Biochemist: The target is a Clostridium YmaF family protein, or possibly one domain of it: MKQSQTNKRQTHNHEFQSSVDYVKDGEGMEHSHRIAGVTGPSIKDGQSHVHKVNIFIDTSSDHYHEISGTTVPALYINGRKHVHLLMGTTTYDDGHEHNYYLTTLVEDPTTMQKDNKY

The starting binder is a nanobody: EVQLVESGGGLVQPGGSLRLSCAASGFTVSDALMGWFRQAPGQEREFVALISSPGDATDYSDSARGRFTISRDNAKNTVYLQMNSLKPEDTGVYFCAALIISSDDGSWLSVYWGQGTQVTVSS

Modelled complex:
């Protein structure tokens, strides 16, 4: 390598929204939590890439959890845009934990794309 | 109705091979993002392999790369996972997944799972 980059160039990230599964809290109340956030930037993974997630999820039944994890590699749609899947278990809080899975939105979903061959 | 039916699991010795099949109905596998996931007792379900559409690009978890091959037979509407050089660590229930994305931004996603097929690798 002849030189290190002195200015970082941003890559991309992805927005996501989901919910965790329903479980009983420490007082027996069946509940879920909403998930919303944006992944970190892309991390090279072989010939593809992944993203890290580390966020709080929202309060339900007077408590909340965190989720953290690394997505699966990119899942391409239409040969141009891609999404990622993340599955996992929340932190253990209030006497329980939740399972979840989510997909992200495509990267850069609001920029107009040039026409494809169709 | 979307259905995924896995088959091909079983008991195998370390170093052996198995081929898992995922027969799909209610959608065309070439229109979906297809994958295999596995879950060992007491662990989270983890990614194993995926195949994109179109173009059949594949990717694998680090533990699967070089040993497992995902493929698709569109005429039979079936996805396969060829597993070679199996290790005890590969023991678990293997699930086929179909990710059917109904929008360009990924905001409408349906994830369908099969019931799973057991793979046990032990001497």

What is the site like?

Structural biologist: The target's strands offer hydrophobic Leu75, Ile77, Val83, Leu85 and Met87, beside loops carrying Asn78, Leu105 and Val106. The starting nanobody has no reliable placement there. Every structure and every effect on binding here is computed, not measured.

Biochemist: Are the binder replacements leucine 33 to isoleucine and serine 53 to asparagine, in CDR1 and CDR2, likely to harm binding?

Structural biologist: No, they are predicted to help, and become the baseline for further replacements. The binder now settles with Ile33 against target Leu75 and Asn53 grazing target Tyr76. Either could be responsible.

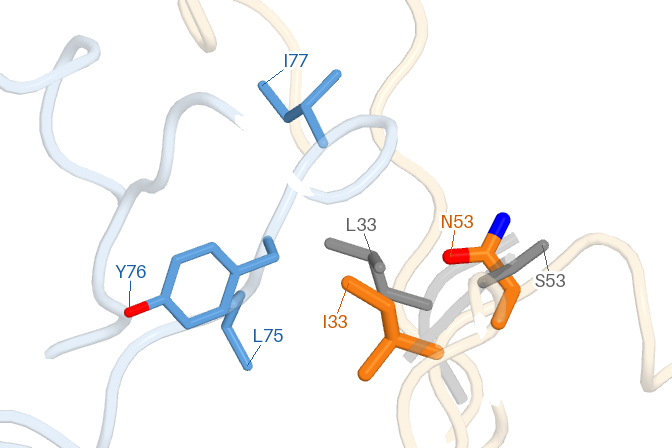
Leucine 33 to isoleucine and serine 53 to asparagine, with old side chains gray, new ones orange, and target Leu75, Tyr76 and Ile77 blue. Dashes in these pictures mark polar contacts in a single prediction; the text goes by what most predictions agree on, which may be fewer bonds.

Biochemist: With aspartate 105 and glycine 106 both changed to asparagine in CDR3, would the binder hold more firmly?

Structural biologist: Asp105 shares a backbone hydrogen bond with target Val106, and Gly106 skims target Ile77, Val83 and residues 103 to 106. The predicted hold is far weaker, with no dependable placement. Perhaps only glycine fits so close.

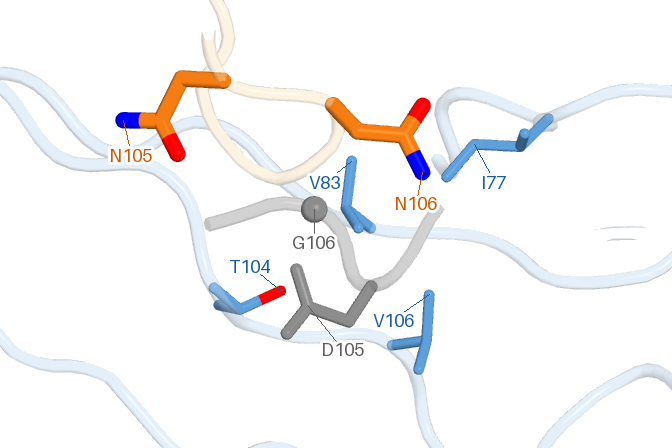
Aspartate 105 and glycine 106 to asparagine, overlaid on the earlier pose beside target Ile77, Val83, Thr104 and Val106.

Biochemist: Suppose CDR2 takes asparagine 53 to glutamine and proline 54 to isoleucine. Is that an upgrade?

Structural biologist: Asn53 only brushes target Tyr76, and Pro54 target Asn78 and Gly79. Yes, a predicted upgrade, and both are kept. Gln53 hydrogen-bonds to the target's Tyr76 backbone, while Ile54 rests on its Asn78. Closer contact at either position may explain the gain.

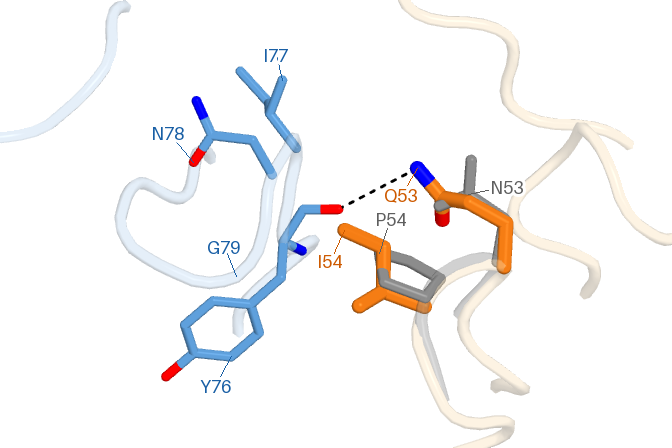
Asparagine 53 to glutamine and proline 54 to isoleucine, with target Tyr76 through Gly79.

Biochemist: What is the effect of isoleucine 101 to methionine and leucine 109 to tryptophan?

Structural biologist: These CDR3 residues lie against target Ile77 and Thr103, respectively. Negative, and strongly so in the prediction. No clear pose emerges, possibly because the longer side chains crowd the target's strands.

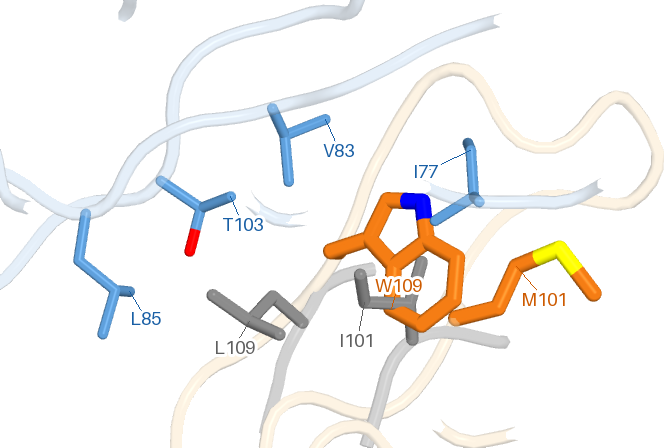
Isoleucine 101 to methionine and leucine 109 to tryptophan, with target Ile77, Val83, Leu85 and Thr103.

Biochemist: Is aspartate 105 to asparagine with glycine 106 to tyrosine likely to hurt the binder?

Structural biologist: Asp105 still bonds to target Val106 through its backbone, and Gly106 skims the nearby surface. Yes, it is expected to hurt badly, leaving the placement uncertain. A ring may not fit there, though the replacement at 105 could also be responsible.

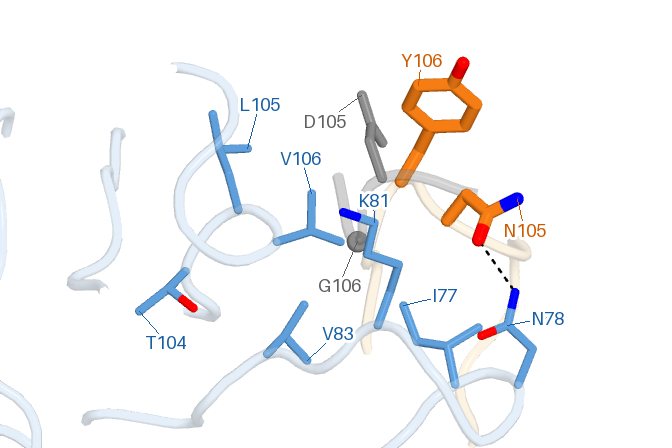
Aspartate 105 to asparagine and glycine 106 to tyrosine, with target residues including Ile77, Val83 and Val106.

Biochemist: Would serine 107 to asparagine alone give a firmer hold?

Structural biologist: This CDR3 serine just reaches target Leu105. No, the modelled hold is much weaker, and the pose becomes unreliable. So light a contact does not explain the loss.

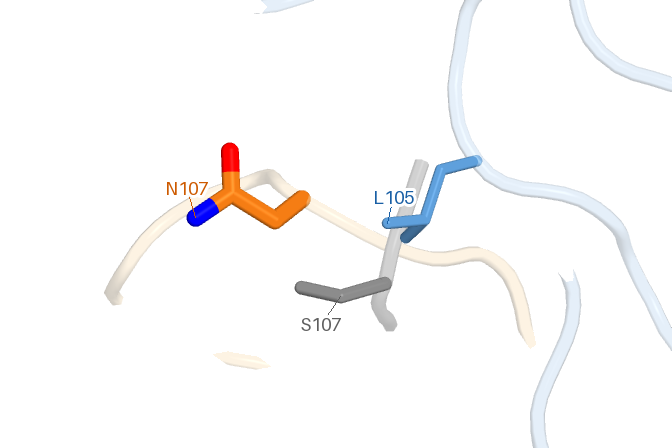
Serine 107 to asparagine, overlaid on the earlier pose beside target Leu105.

Biochemist: Would leucine 99 to valine with serine 107 to tyrosine be an upgrade?

Structural biologist: In CDR3, Leu99 leans on target Leu75, while Ser107 grazes target Leu105. No, a large predicted downgrade, without a settled pose. Valine may fall short, or tyrosine may crowd the loop.

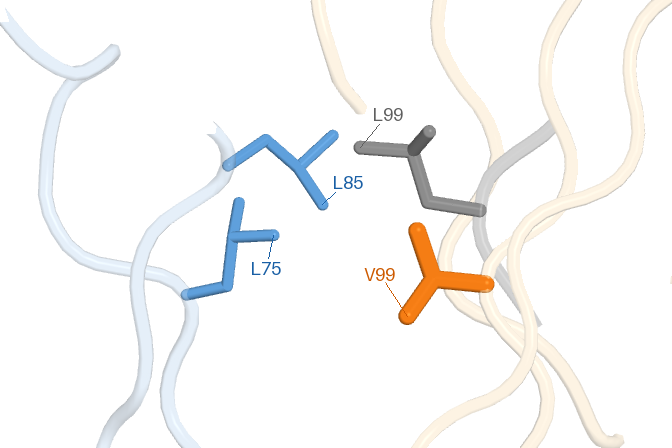
Leucine 99 to valine, with target Leu75 and Leu85.

Biochemist: What is the effect of leucine 50 to tyrosine?

Structural biologist: Leu50, in CDR2, sits against target Pro73 and Leu75. The computed effect is strongly positive, making this the baseline. Tyr50 keeps the Leu75 contact and hydrogen-bonds to the target's Tyr76 backbone, which leucine's side chain cannot do.

The pose shifts too. Binder Ile33 gains target Tyr76 and Ile77, binder Phe37 trades target Val72 for Leu85, and binder Asp62 moves away from the like-charged target Asp45. All of these may contribute.

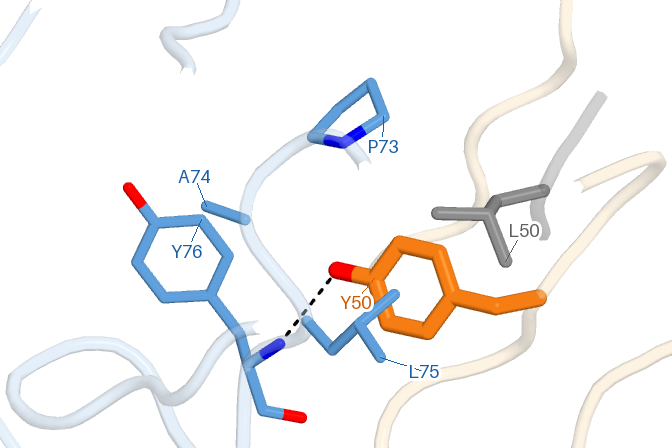
Leucine 50 to tyrosine, with target Pro73 through Tyr76.

Biochemist: Is leucine 99 to glycine likely to be harmful?

Structural biologist: Binder Leu99 now rests on target Leu85. Yes, very harmful by prediction, with no trustworthy placement. Glycine removes the hydrophobic side chain and may loosen CDR3.

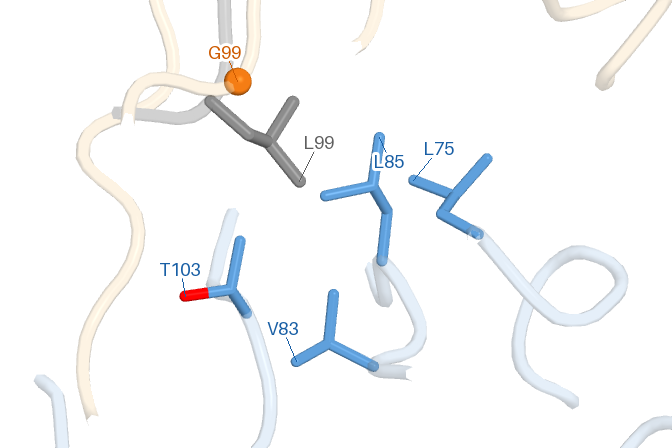
Leucine 99 to glycine, with target Leu75, Val83, Leu85 and Thr103.

Biochemist: Would the binder grip more firmly with isoleucine 33 to methionine and aspartate 59 to tyrosine?

Structural biologist: Ile33 spans target Leu75 through Ile77, and Asp59, in CDR2, brushes target Ser48 and Pro73. No, far less firmly in the model. Met33 keeps only Leu75, and Tyr59 meets Ser48. The pose shifts, separating binder Gln53 from target Ile77. Branched isoleucine may fit this strand better, but the round does not isolate it.

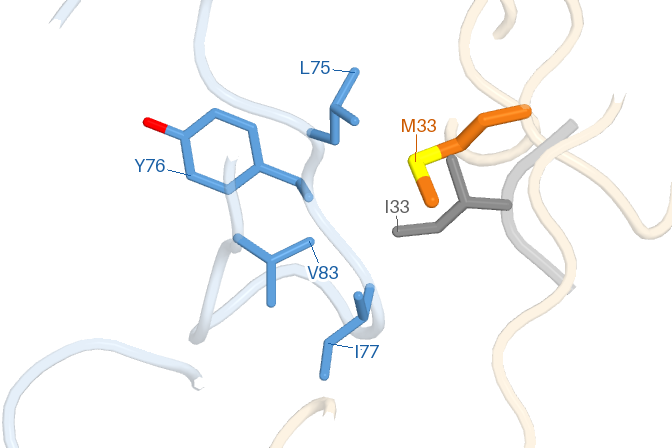
Isoleucine 33 to methionine, with target Leu75, Tyr76, Ile77 and Val83.

Biochemist: Suppose the replacement is leucine 99 to phenylalanine. An upgrade?

Structural biologist: The binder's leucine contacts target Leu85. No, a steep predicted downgrade. Phe99 reaches both Leu75 and Leu85 on the target, but binder Tyr50 switches its hydrogen bond from target Tyr76 to Ala74, and binder Ile33 loses Tyr76. The extra bulk seems to disturb neighboring contacts.

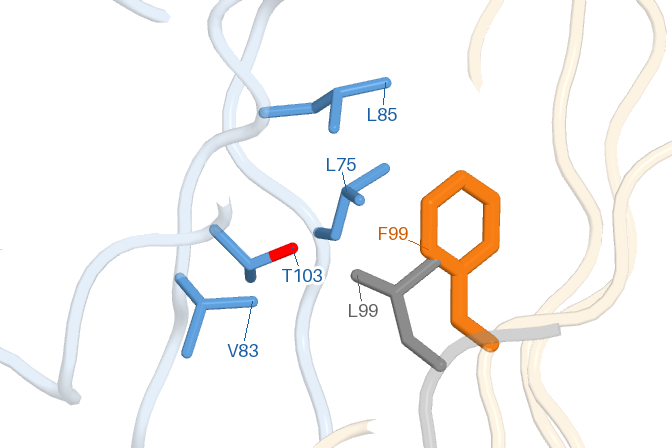
Leucine 99 to phenylalanine, with target Leu75, Val83, Leu85 and Thr103.

Biochemist: What comes of changing serine 52 and serine 107 to phenylalanine?

Structural biologist: Ser52, in CDR2, lies against target Tyr76, and binder Ser107 now shares a backbone hydrogen bond with target Val106. Negative, by a wide computed margin. No convincing pose remains, perhaps because one or both spots lack room for a ring.

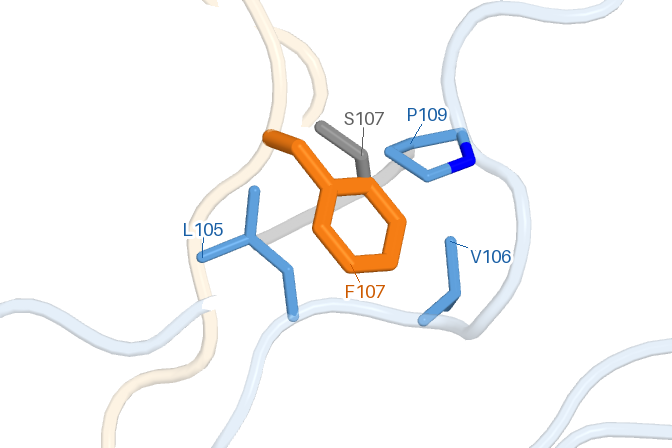
Serine 107 to phenylalanine, overlaid on the earlier pose beside target Leu105, Val106 and Pro109.

Biochemist: Are glutamine 53 to asparagine and tryptophan 108 to tyrosine likely to do harm?

Structural biologist: Binder Gln53 makes backbone hydrogen bonds with target Tyr76 and Ile77 and leans on the latter. Trp108, in CDR3, covers target Gln17 and Leu105. No, a benefit is predicted, and both join the baseline.

Asn53 nestles against target Ile77 and Asn78, hydrogen-bonding to Asn78's backbone and side chain, while Tyr108 retains Leu105. The shorter amide may suit this pose, though Tyr108 could share the credit.

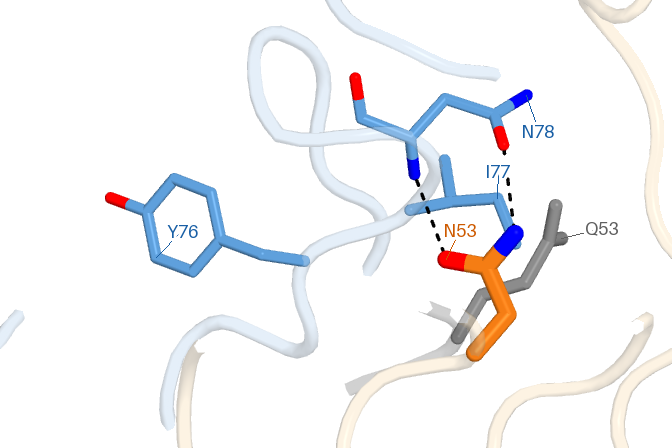
Glutamine 53 to asparagine, with target Tyr76, Ile77 and Asn78.

Biochemist: Would tyrosine 50 to threonine tighten the hold?

Structural biologist: Binder Tyr50 touches target Leu75 and bonds to the Tyr76 backbone. No, the expected hold is far looser. Thr50 keeps Leu75 but loses the bond, suggesting that the hydroxyl needs tyrosine's reach.

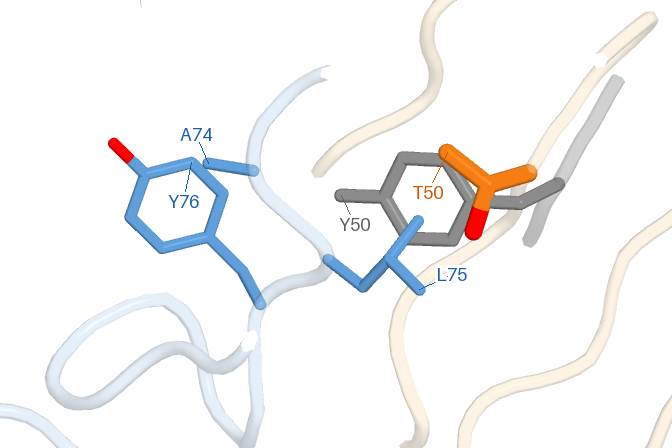
Tyrosine 50 to threonine, with target Ala74, Leu75 and Tyr76.

Biochemist: Would isoleucine 33 to aspartate with aspartate 105 to isoleucine upgrade the binder?

Structural biologist: Ile33 covers target Leu75 through Ile77, while Asp105 now has no consistent target partner. No, a major predicted downgrade, with the placement unresolved. Putting a charge against hydrophobic residues is a plausible cause, though the CDR3 replacement may matter too.

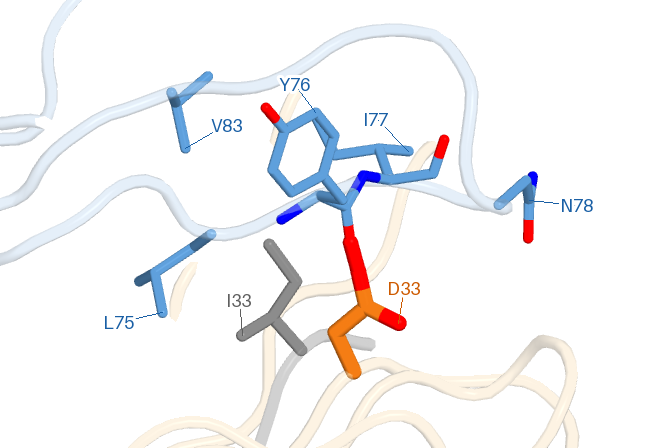
Isoleucine 33 to aspartate, with target Leu75 through Asn78 and Val83.

Biochemist: Which design ranks highest overall?

Structural biologist: The one carrying Ile33, Tyr50, Asn53, Ile54 and Tyr108, with a confidently modelled interface and far better predicted binding than the start: EVQLVESGGGLVQPGGSLRLSCAASGFTVSDAIMGWFRQAPGQEREFVAYISNIGDATDYSDSARGRFTISRDNAKNTVYLQMNSLKPEDTGVYFCAALIISSDDGSYLSVYWGQGTQVTVSS

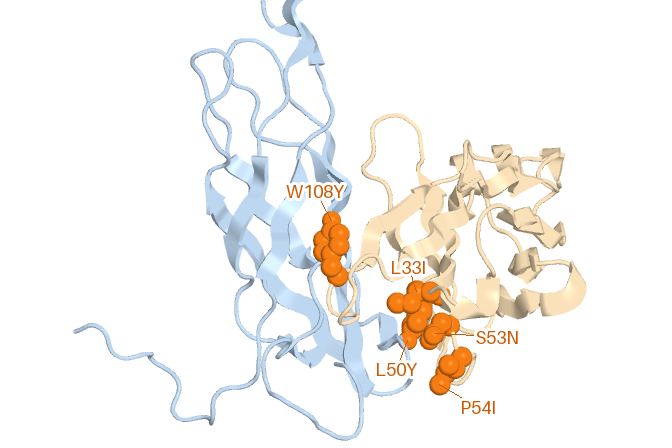
The final complex, with the target pale blue, the binder pale orange and side chains that differ from the start as orange spheres.

Biochemist: So what does this target want from a binder?

Structural biologist: The predictions favor hydrophobic packing combined with hydrogen bonds along target Leu75 through Asn78. The clearest case is tyrosine at binder position 50, long enough to reach the target's backbone. Branched Ile33 and Ile54 and an amide at 53 also appear to suit that stretch, although their evidence comes from paired replacements.

In the framework, Phe37, Arg45 and Trp113 cover the target's Leu85, Met87 and Tyr101 patch. In CDR3, the models favor keeping aliphatic Leu99, Ile101 and Leu109, small Gly106 and Ser107, and an aromatic at 108 against target Leu105. They argue against charge at binder position 33, a short side chain at 50, resizing 99, and added bulk at 106 or 107.